Mutating a nanobody against a STAS domain-containing protein

The target was a STAS domain-containing protein from unclassified Acidobacteriota: MTNIGIKERRVEGVTILDADGQGRICLRFGASTVPLPKAVQSLLEEGQNHILLNLAGVTYIDADGLLELVSTWITLNENGGQIKVVHLTPKLRELMANTKVLTLFEVYENESQAVDSFGNCTFATAQ

The starting nanobody, numbered sequentially along its chain, was: QVQLVESGGGLVQPGRSLRLSCAASGYIPAILRMAWYRQAPGKQRELVASIDIFGTTDYADSVKGRFTISRDNGKNTVYLQMNSLKPEDTAVYYCNVNRNSYWGQGTQVTVSS

Predicted structure:
Amino acid sequence: MTNIGIKERRVEGVTILDADGQGRICLRFGASTVPLPKAVQSLLEEGQNHILLNLAGVTYIDADGLLELVSTWITLNENGGQIKVVHLTPKLRELMANTKVLTLFEVYENESQAVDSFGNCTFATAQ
Amino acid sequence: QVQLVESGGGLVQPGRSLRLSCAASGYIPAILRMAWYRQAPGKQRELVASIDIFGTTDYADSVKGRFTISRDNGKNTVYLQMNSLKPEDTAVYYCNVNRNSYWGQGTQVTVSS
């Protein structure tokens, strides 16, 4: 069983999750196989409520992975957080559109634009 | 607010059939998996059947060949056709959407010997 690996980094108050891997079955987070919704619950508990999911390295997500994306969106939306997506491959965009998962996410082609969309830059520079 | 409403339960004699249906009201962001679970008195809740958005189905061994899950494309409705009912099928049947996200209130199925 193979999983999509996720690496975490921070940019201007946004937690960026870089998904990469050979995984075809589901999304997982970190070195351990923590389901993405649970990993995001932990991030929320740490005060990280602006999440950017980078899918540049992902060409396929199965039904369980799509469920994890939807569950992650629900968790954040219900707890005052936001999740957005950058770098969808054409094949993955089609899959997410056909399953209606795409409608949940704002999708950006540029990481800087995605980060700025959370509004974090305005208070960090001016005040 | 999302509500899942089961219908079609009731009392039937062994060997007969029932058809359960479950309709979602309200907005569910994406319906990727629909399922039926059941719980008999004193027993743990168990998966009976599931169907995902790609049409892939899964059944408990105890119901294979007798029960059929289906969903209505374009509607938020899932069905469970229960044939050749046995007394051991007696339980409260629950509709479920997206694994742990949404649950119905349950409908009683009683198969009297």

All structures and binding effects described here were computed, and none was observed experimentally.

The first design, Y27W in CDR1, was predicted to bind better than the starting nanobody. The tyrosine had only grazed the target's T103 and L104, whereas the tryptophan lay against W73 and L104, and the binder's nearby P29 picked up the target's I74. A less polar side chain may have suited this hydrophobic patch. W27 was carried forward in what became the current lead.

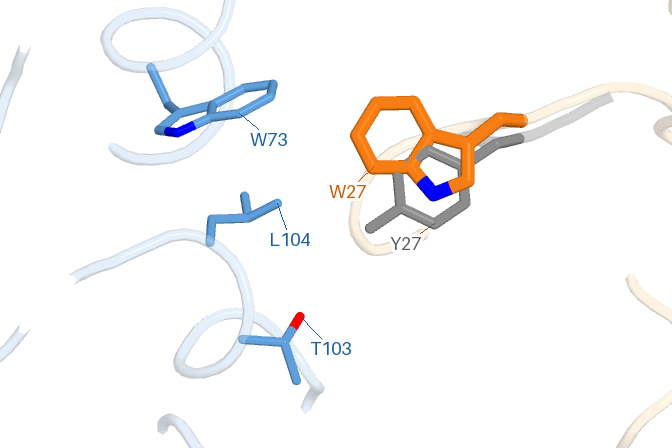
Y27W beside the target's W73, T103 and L104, with the old side chain in gray, the new one in orange and target residues in blue. Throughout, dashed lines are the polar contacts of just the one model drawn; the description keeps to bonds found in a majority of the models.

I53V, in CDR2, also improved predicted binding and was kept. Valine is one carbon shorter than isoleucine, and both rested on the target's T99, so the contacts did not explain the gain.

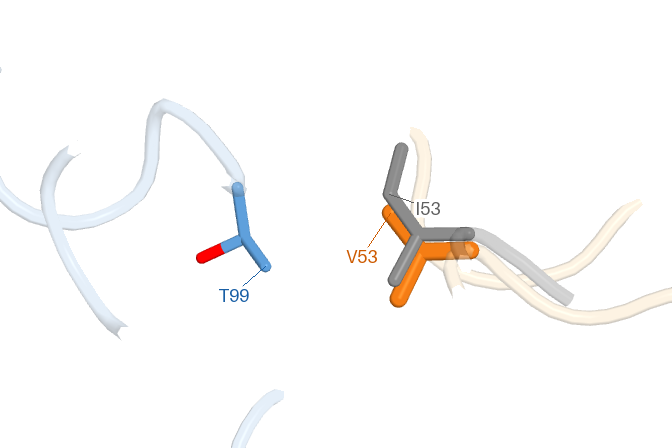
I53V next to the target's T99.

With S101M in CDR3, the nanobody was predicted to bind better again. The serine had made no lasting contact, but methionine reached the target's S71 and I74. Its long, flexible, nonpolar side chain probably covered a stretch of helix that serine was too short to reach. M101 joined the current lead.

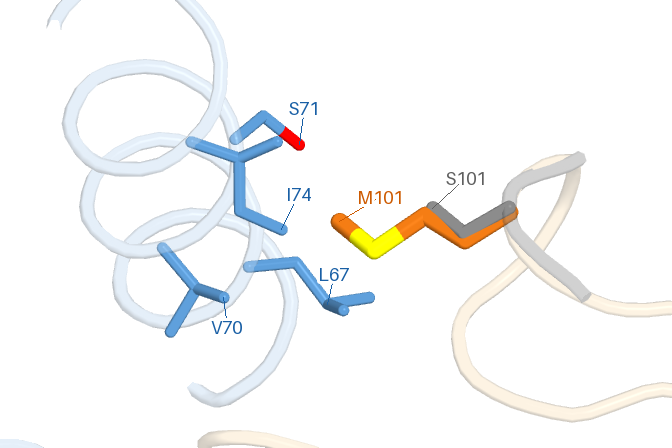
S101M with the target's L67, V70, S71 and I74.

F54L, back in CDR2, was predicted to bind worse than the current lead. The phenylalanine had sat among the target's A63, L66, L95 and T99, and leucine held on to A63 alone. Being hydrophobic was apparently not enough here without the reach and breadth of the ring.

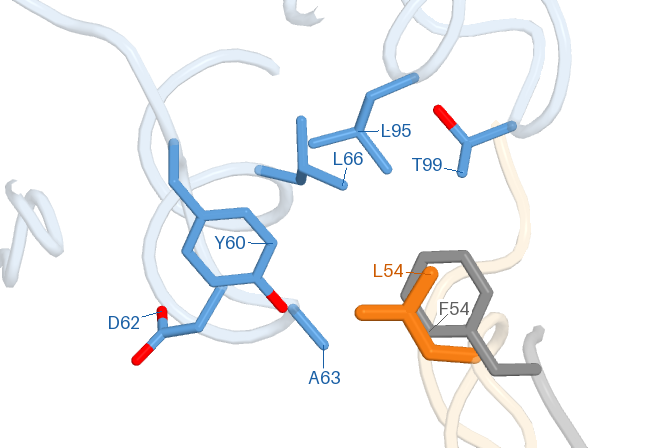
F54L among the target's Y60, D62, A63, L66, L95 and T99.

For F54V, the prediction was far worse binding. Valine kept none of the phenylalanine's contacts in any steady way. The decline from phenylalanine through leucine to valine suggested a hydrophobic hollow that needed filling, and F54 stayed.

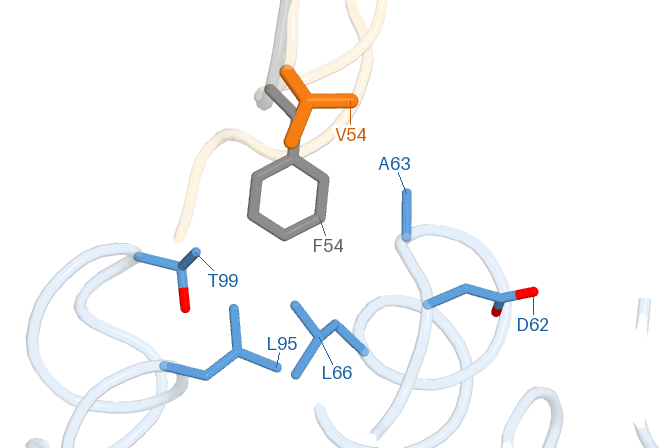
F54V with the target's D62, A63, L66, L95 and T99.

The CDR1 mutation L32I gave a design predicted to bind better. Leucine had touched the target's L66, L67, V70 and V101, while isoleucine lay against A63, L66 and L67. Elsewhere, the binder's R33 now met the target's L67, and its M101 met V70. The two side chains are the same size, so branching closer to the backbone may have let this one and its neighbors settle more snugly on the helix. I32 was adopted.

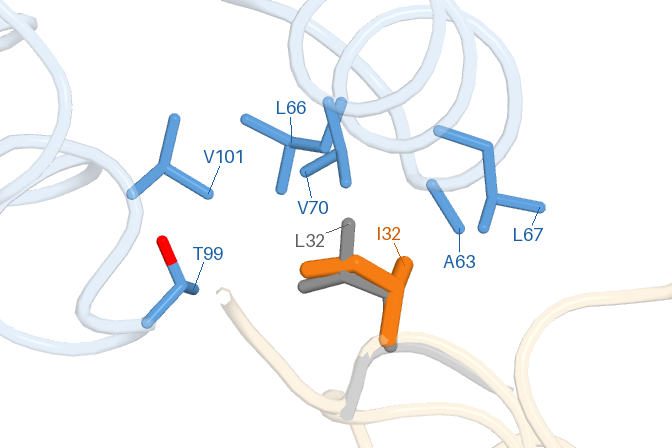
L32I facing the target's A63, L66, L67, V70, T99 and V101.

T57I left predicted binding about the same. Neither side chain at this CDR2 position stayed in touch with the target, so the added hydrophobic surface had nothing to cover. The current lead kept its threonine.

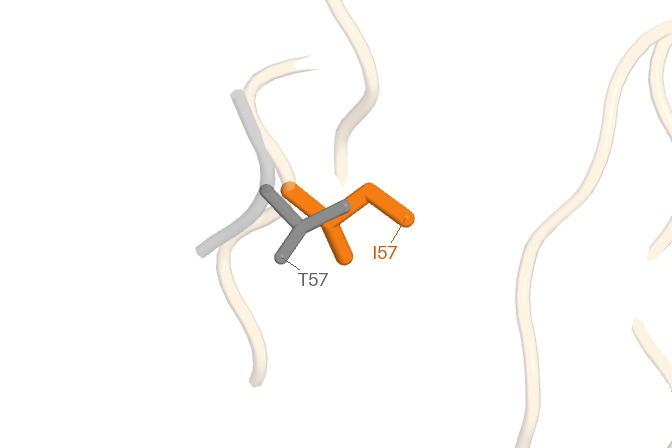
T57I, with no target residue close enough to be drawn.

A30P, in CDR1, was likewise predicted to bind about as well as the current lead. Alanine had touched only the target's V101, and proline added V70, K100 and L104. However, the binder's W27 and P29 both lost L104, so the loop seemed to trade contacts among its own residues. The mutation was not taken up.

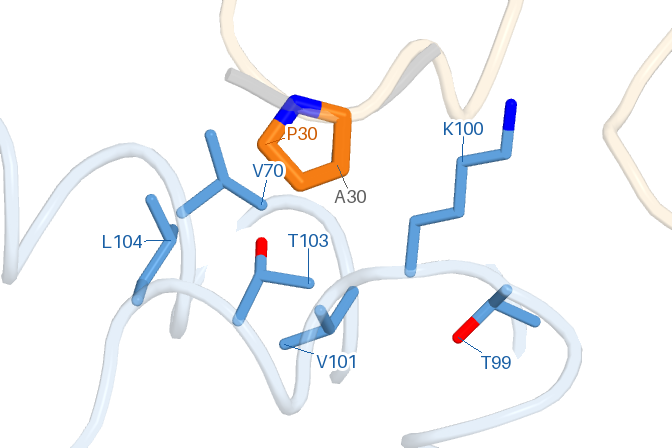
A30P near the target's V70, K100, V101 and L104.

One position earlier, P29W was predicted to weaken binding. Proline had nestled against the target's W73, I74 and L104. Tryptophan retained I74 and L104 but not W73, and the binder's W27 came away from both W73 and L104. The bulky ring may have crowded out its neighbor, or the loop may have needed proline's rigidity. P29 remained.

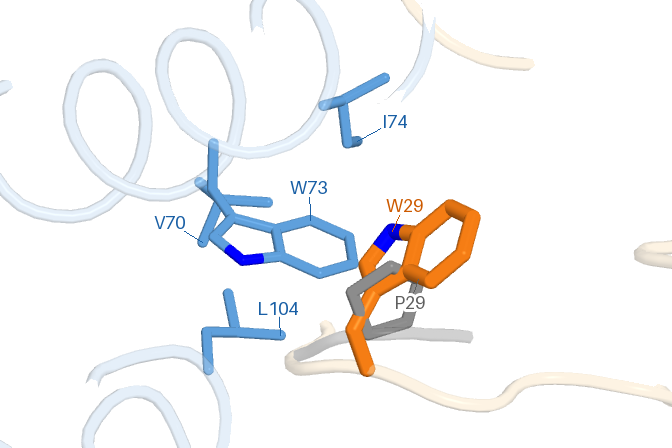
P29W with the target's V70, W73, I74 and L104.

W27L made essentially no difference to predicted binding, even though leucine gave up the tryptophan's contacts with the target's W73 and L104 and formed no stable replacements. Those contacts therefore seemed dispensable, and they could not readily account for the earlier gain over tyrosine. The current lead retained W27.

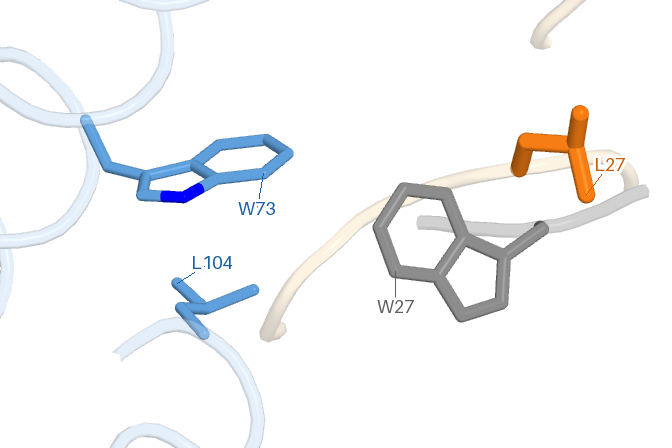
W27L alongside the target's W73 and L104.

The design carrying I32W was predicted to bind far worse. Where isoleucine had fitted against the target's A63, L66 and L67, there were no new contacts to compare, because the complex could not be modelled reliably. Most likely tryptophan was too large for this central position. It was discarded.

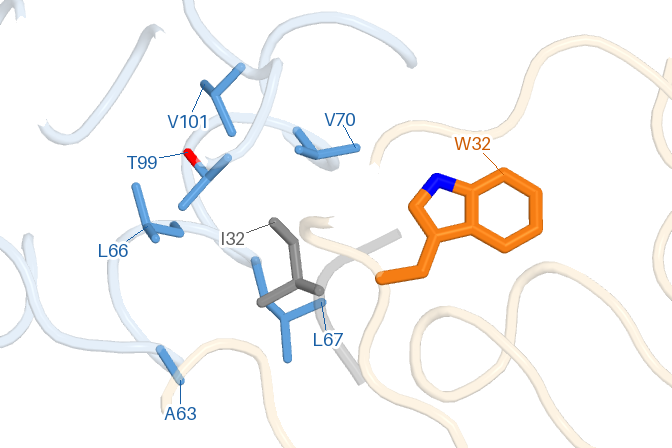
I32W laid onto the earlier design's pose, with the target's A63, L66, L67, V70, T99 and V101.

R33F, the next position along CDR1, was predicted to bind better. Arginine had leaned on the target's L67 alone, whereas phenylalanine spread across A63, D64 and L67, although the binder's M101 let go of V70. A flat, uncharged ring of this size plausibly matched the helix face better than a flexible, charged chain. F33 became part of the current lead.

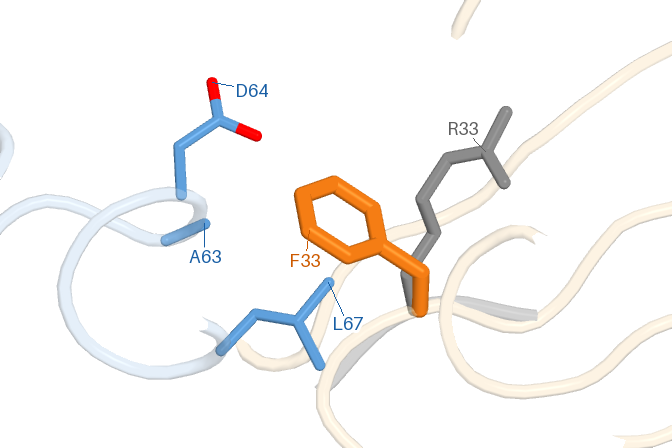
R33F against the target's A63, D64 and L67.

Enlarging that ring with F33W made predicted binding worse. Tryptophan lost the target's A63 and D64 and merely brushed L67, and the return of the binder's M101 to V70 did not compensate. The larger ring presumably could not lie where phenylalanine had, and F33 was retained.

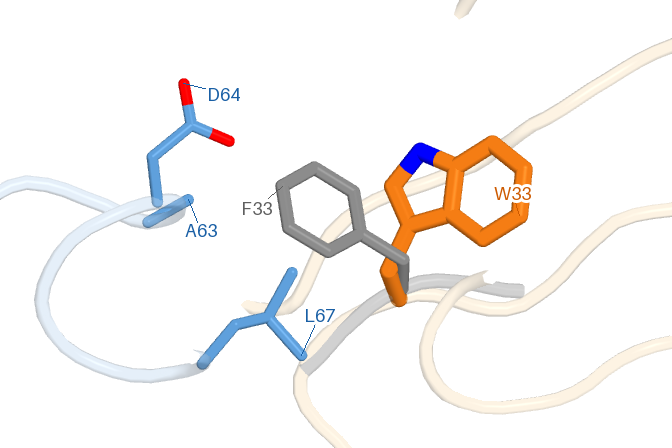
F33W with the target's A63, D64 and L67.

N98S, in CDR3, was also predicted to bind worse. Asparagine had rested against the target's L67, which the shorter serine hardly reached. Although polar, the asparagine appeared to be useful for the space it filled beside that leucine, and it stayed in place.

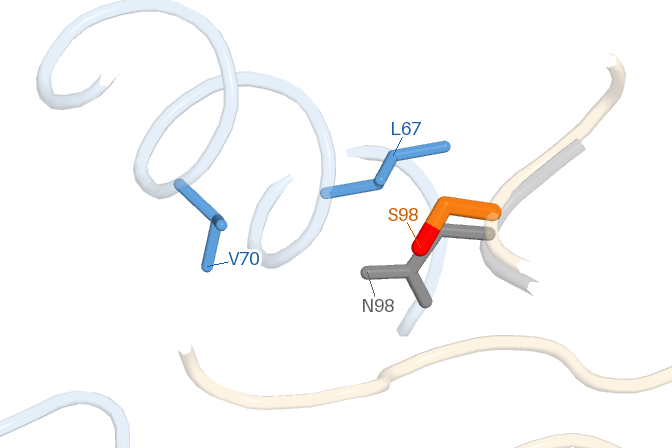
N98S near the target's L67 and V70.

I32F brought a large drop in predicted binding. In the current lead, isoleucine contacted the target's A63, L66, L67 and V70, and phenylalanine exchanged A63 for V101. The rest of CDR1 was disturbed: the binder's P29 gained V70 but lost W73, its W27 lost L104, and its A30 lost V101. Together with the tryptophan result, this suggested that an aromatic ring at position 32 was too bulky to let the loop seat properly. I32 was kept.

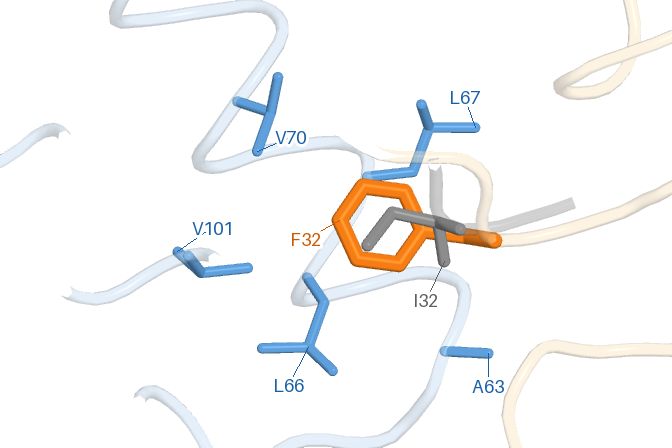
I32F among the target's A63, L66, L67, V70 and V101.

Predicted binding was largely unchanged by Y102F in CDR3. The tyrosine had only skimmed the target's I74, and phenylalanine made no persistent contact, while the binder's P29 slipped off W73. The hydroxyl at this peripheral position seemed to matter little, and the mutation was left out.

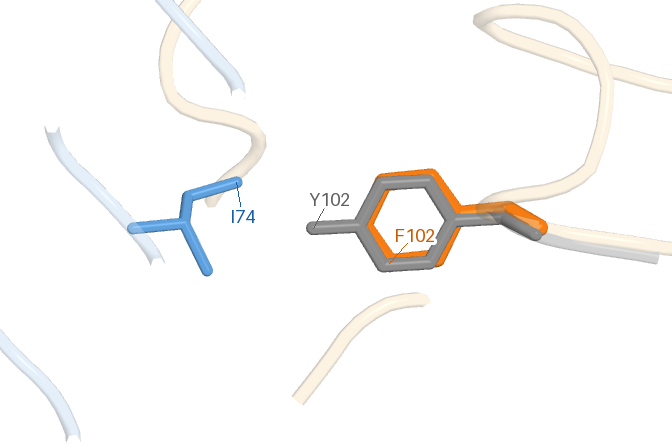
Y102F near the target's I74.

A30P, tried again now that F33 was present, was once more predicted to bind about the same. Proline again extended alanine's contact with the target's V101 to V70, K100 and L104. The binder's W27 and P29 again lost L104, and this time P29 also lost W73. Gains and losses apparently cancelled, and A30 stayed.

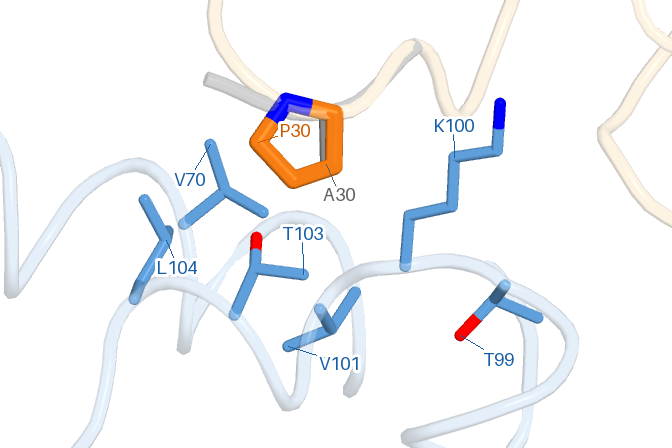
A30P in the F33 background, with the target's V70, K100, V101 and L104.

The best design overall was Y27W+L32I+R33F+I53V+S101M. It was predicted to bind far better than the starting nanobody, and its interface was modelled with confidence.

Its sequence was: QVQLVESGGGLVQPGRSLRLSCAASGWIPAIIFMAWYRQAPGKQRELVASIDVFGTTDYADSVKGRFTISRDNGKNTVYLQMNSLKPEDTAVYYCNVNRNMYWGQGTQVTVSS

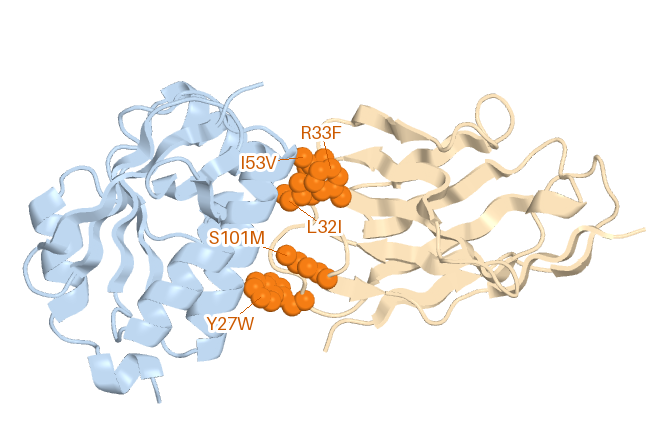
The final complex, with the target in pale blue, the binder in pale orange and the side chains that differ from the start as orange spheres.

Overall, the predictions favored closely fitted hydrophobic side chains on the target's helical surface around A63, L66, L67 and V70. On the binder, they called for phenylalanine at 54, reaching the target's L95 and T99, isoleucine at 32, and phenylalanine at 33, across A63, D64 and L67. Around this core they favored the binder's V53 against T99, N98 against L67, a long nonpolar M101 against S71 and I74, and a compact P29 against W73, I74 and L104. At position 27, tryptophan was preferred to tyrosine, but leucine served about as well. The binder's R99 formed a salt bridge with the target's D64, and its D52 lay against A63, though neither was tested by mutation.

The predictions argued against shrinking the binder's residues 54 or 98, placing an aromatic ring at 32, or putting tryptophan at 29 or 33. They offered no reward for extra hydrophobicity at 57 or 102, which lay off the interface or at its edge, or for new contacts at 30 that came at the expense of neighboring ones.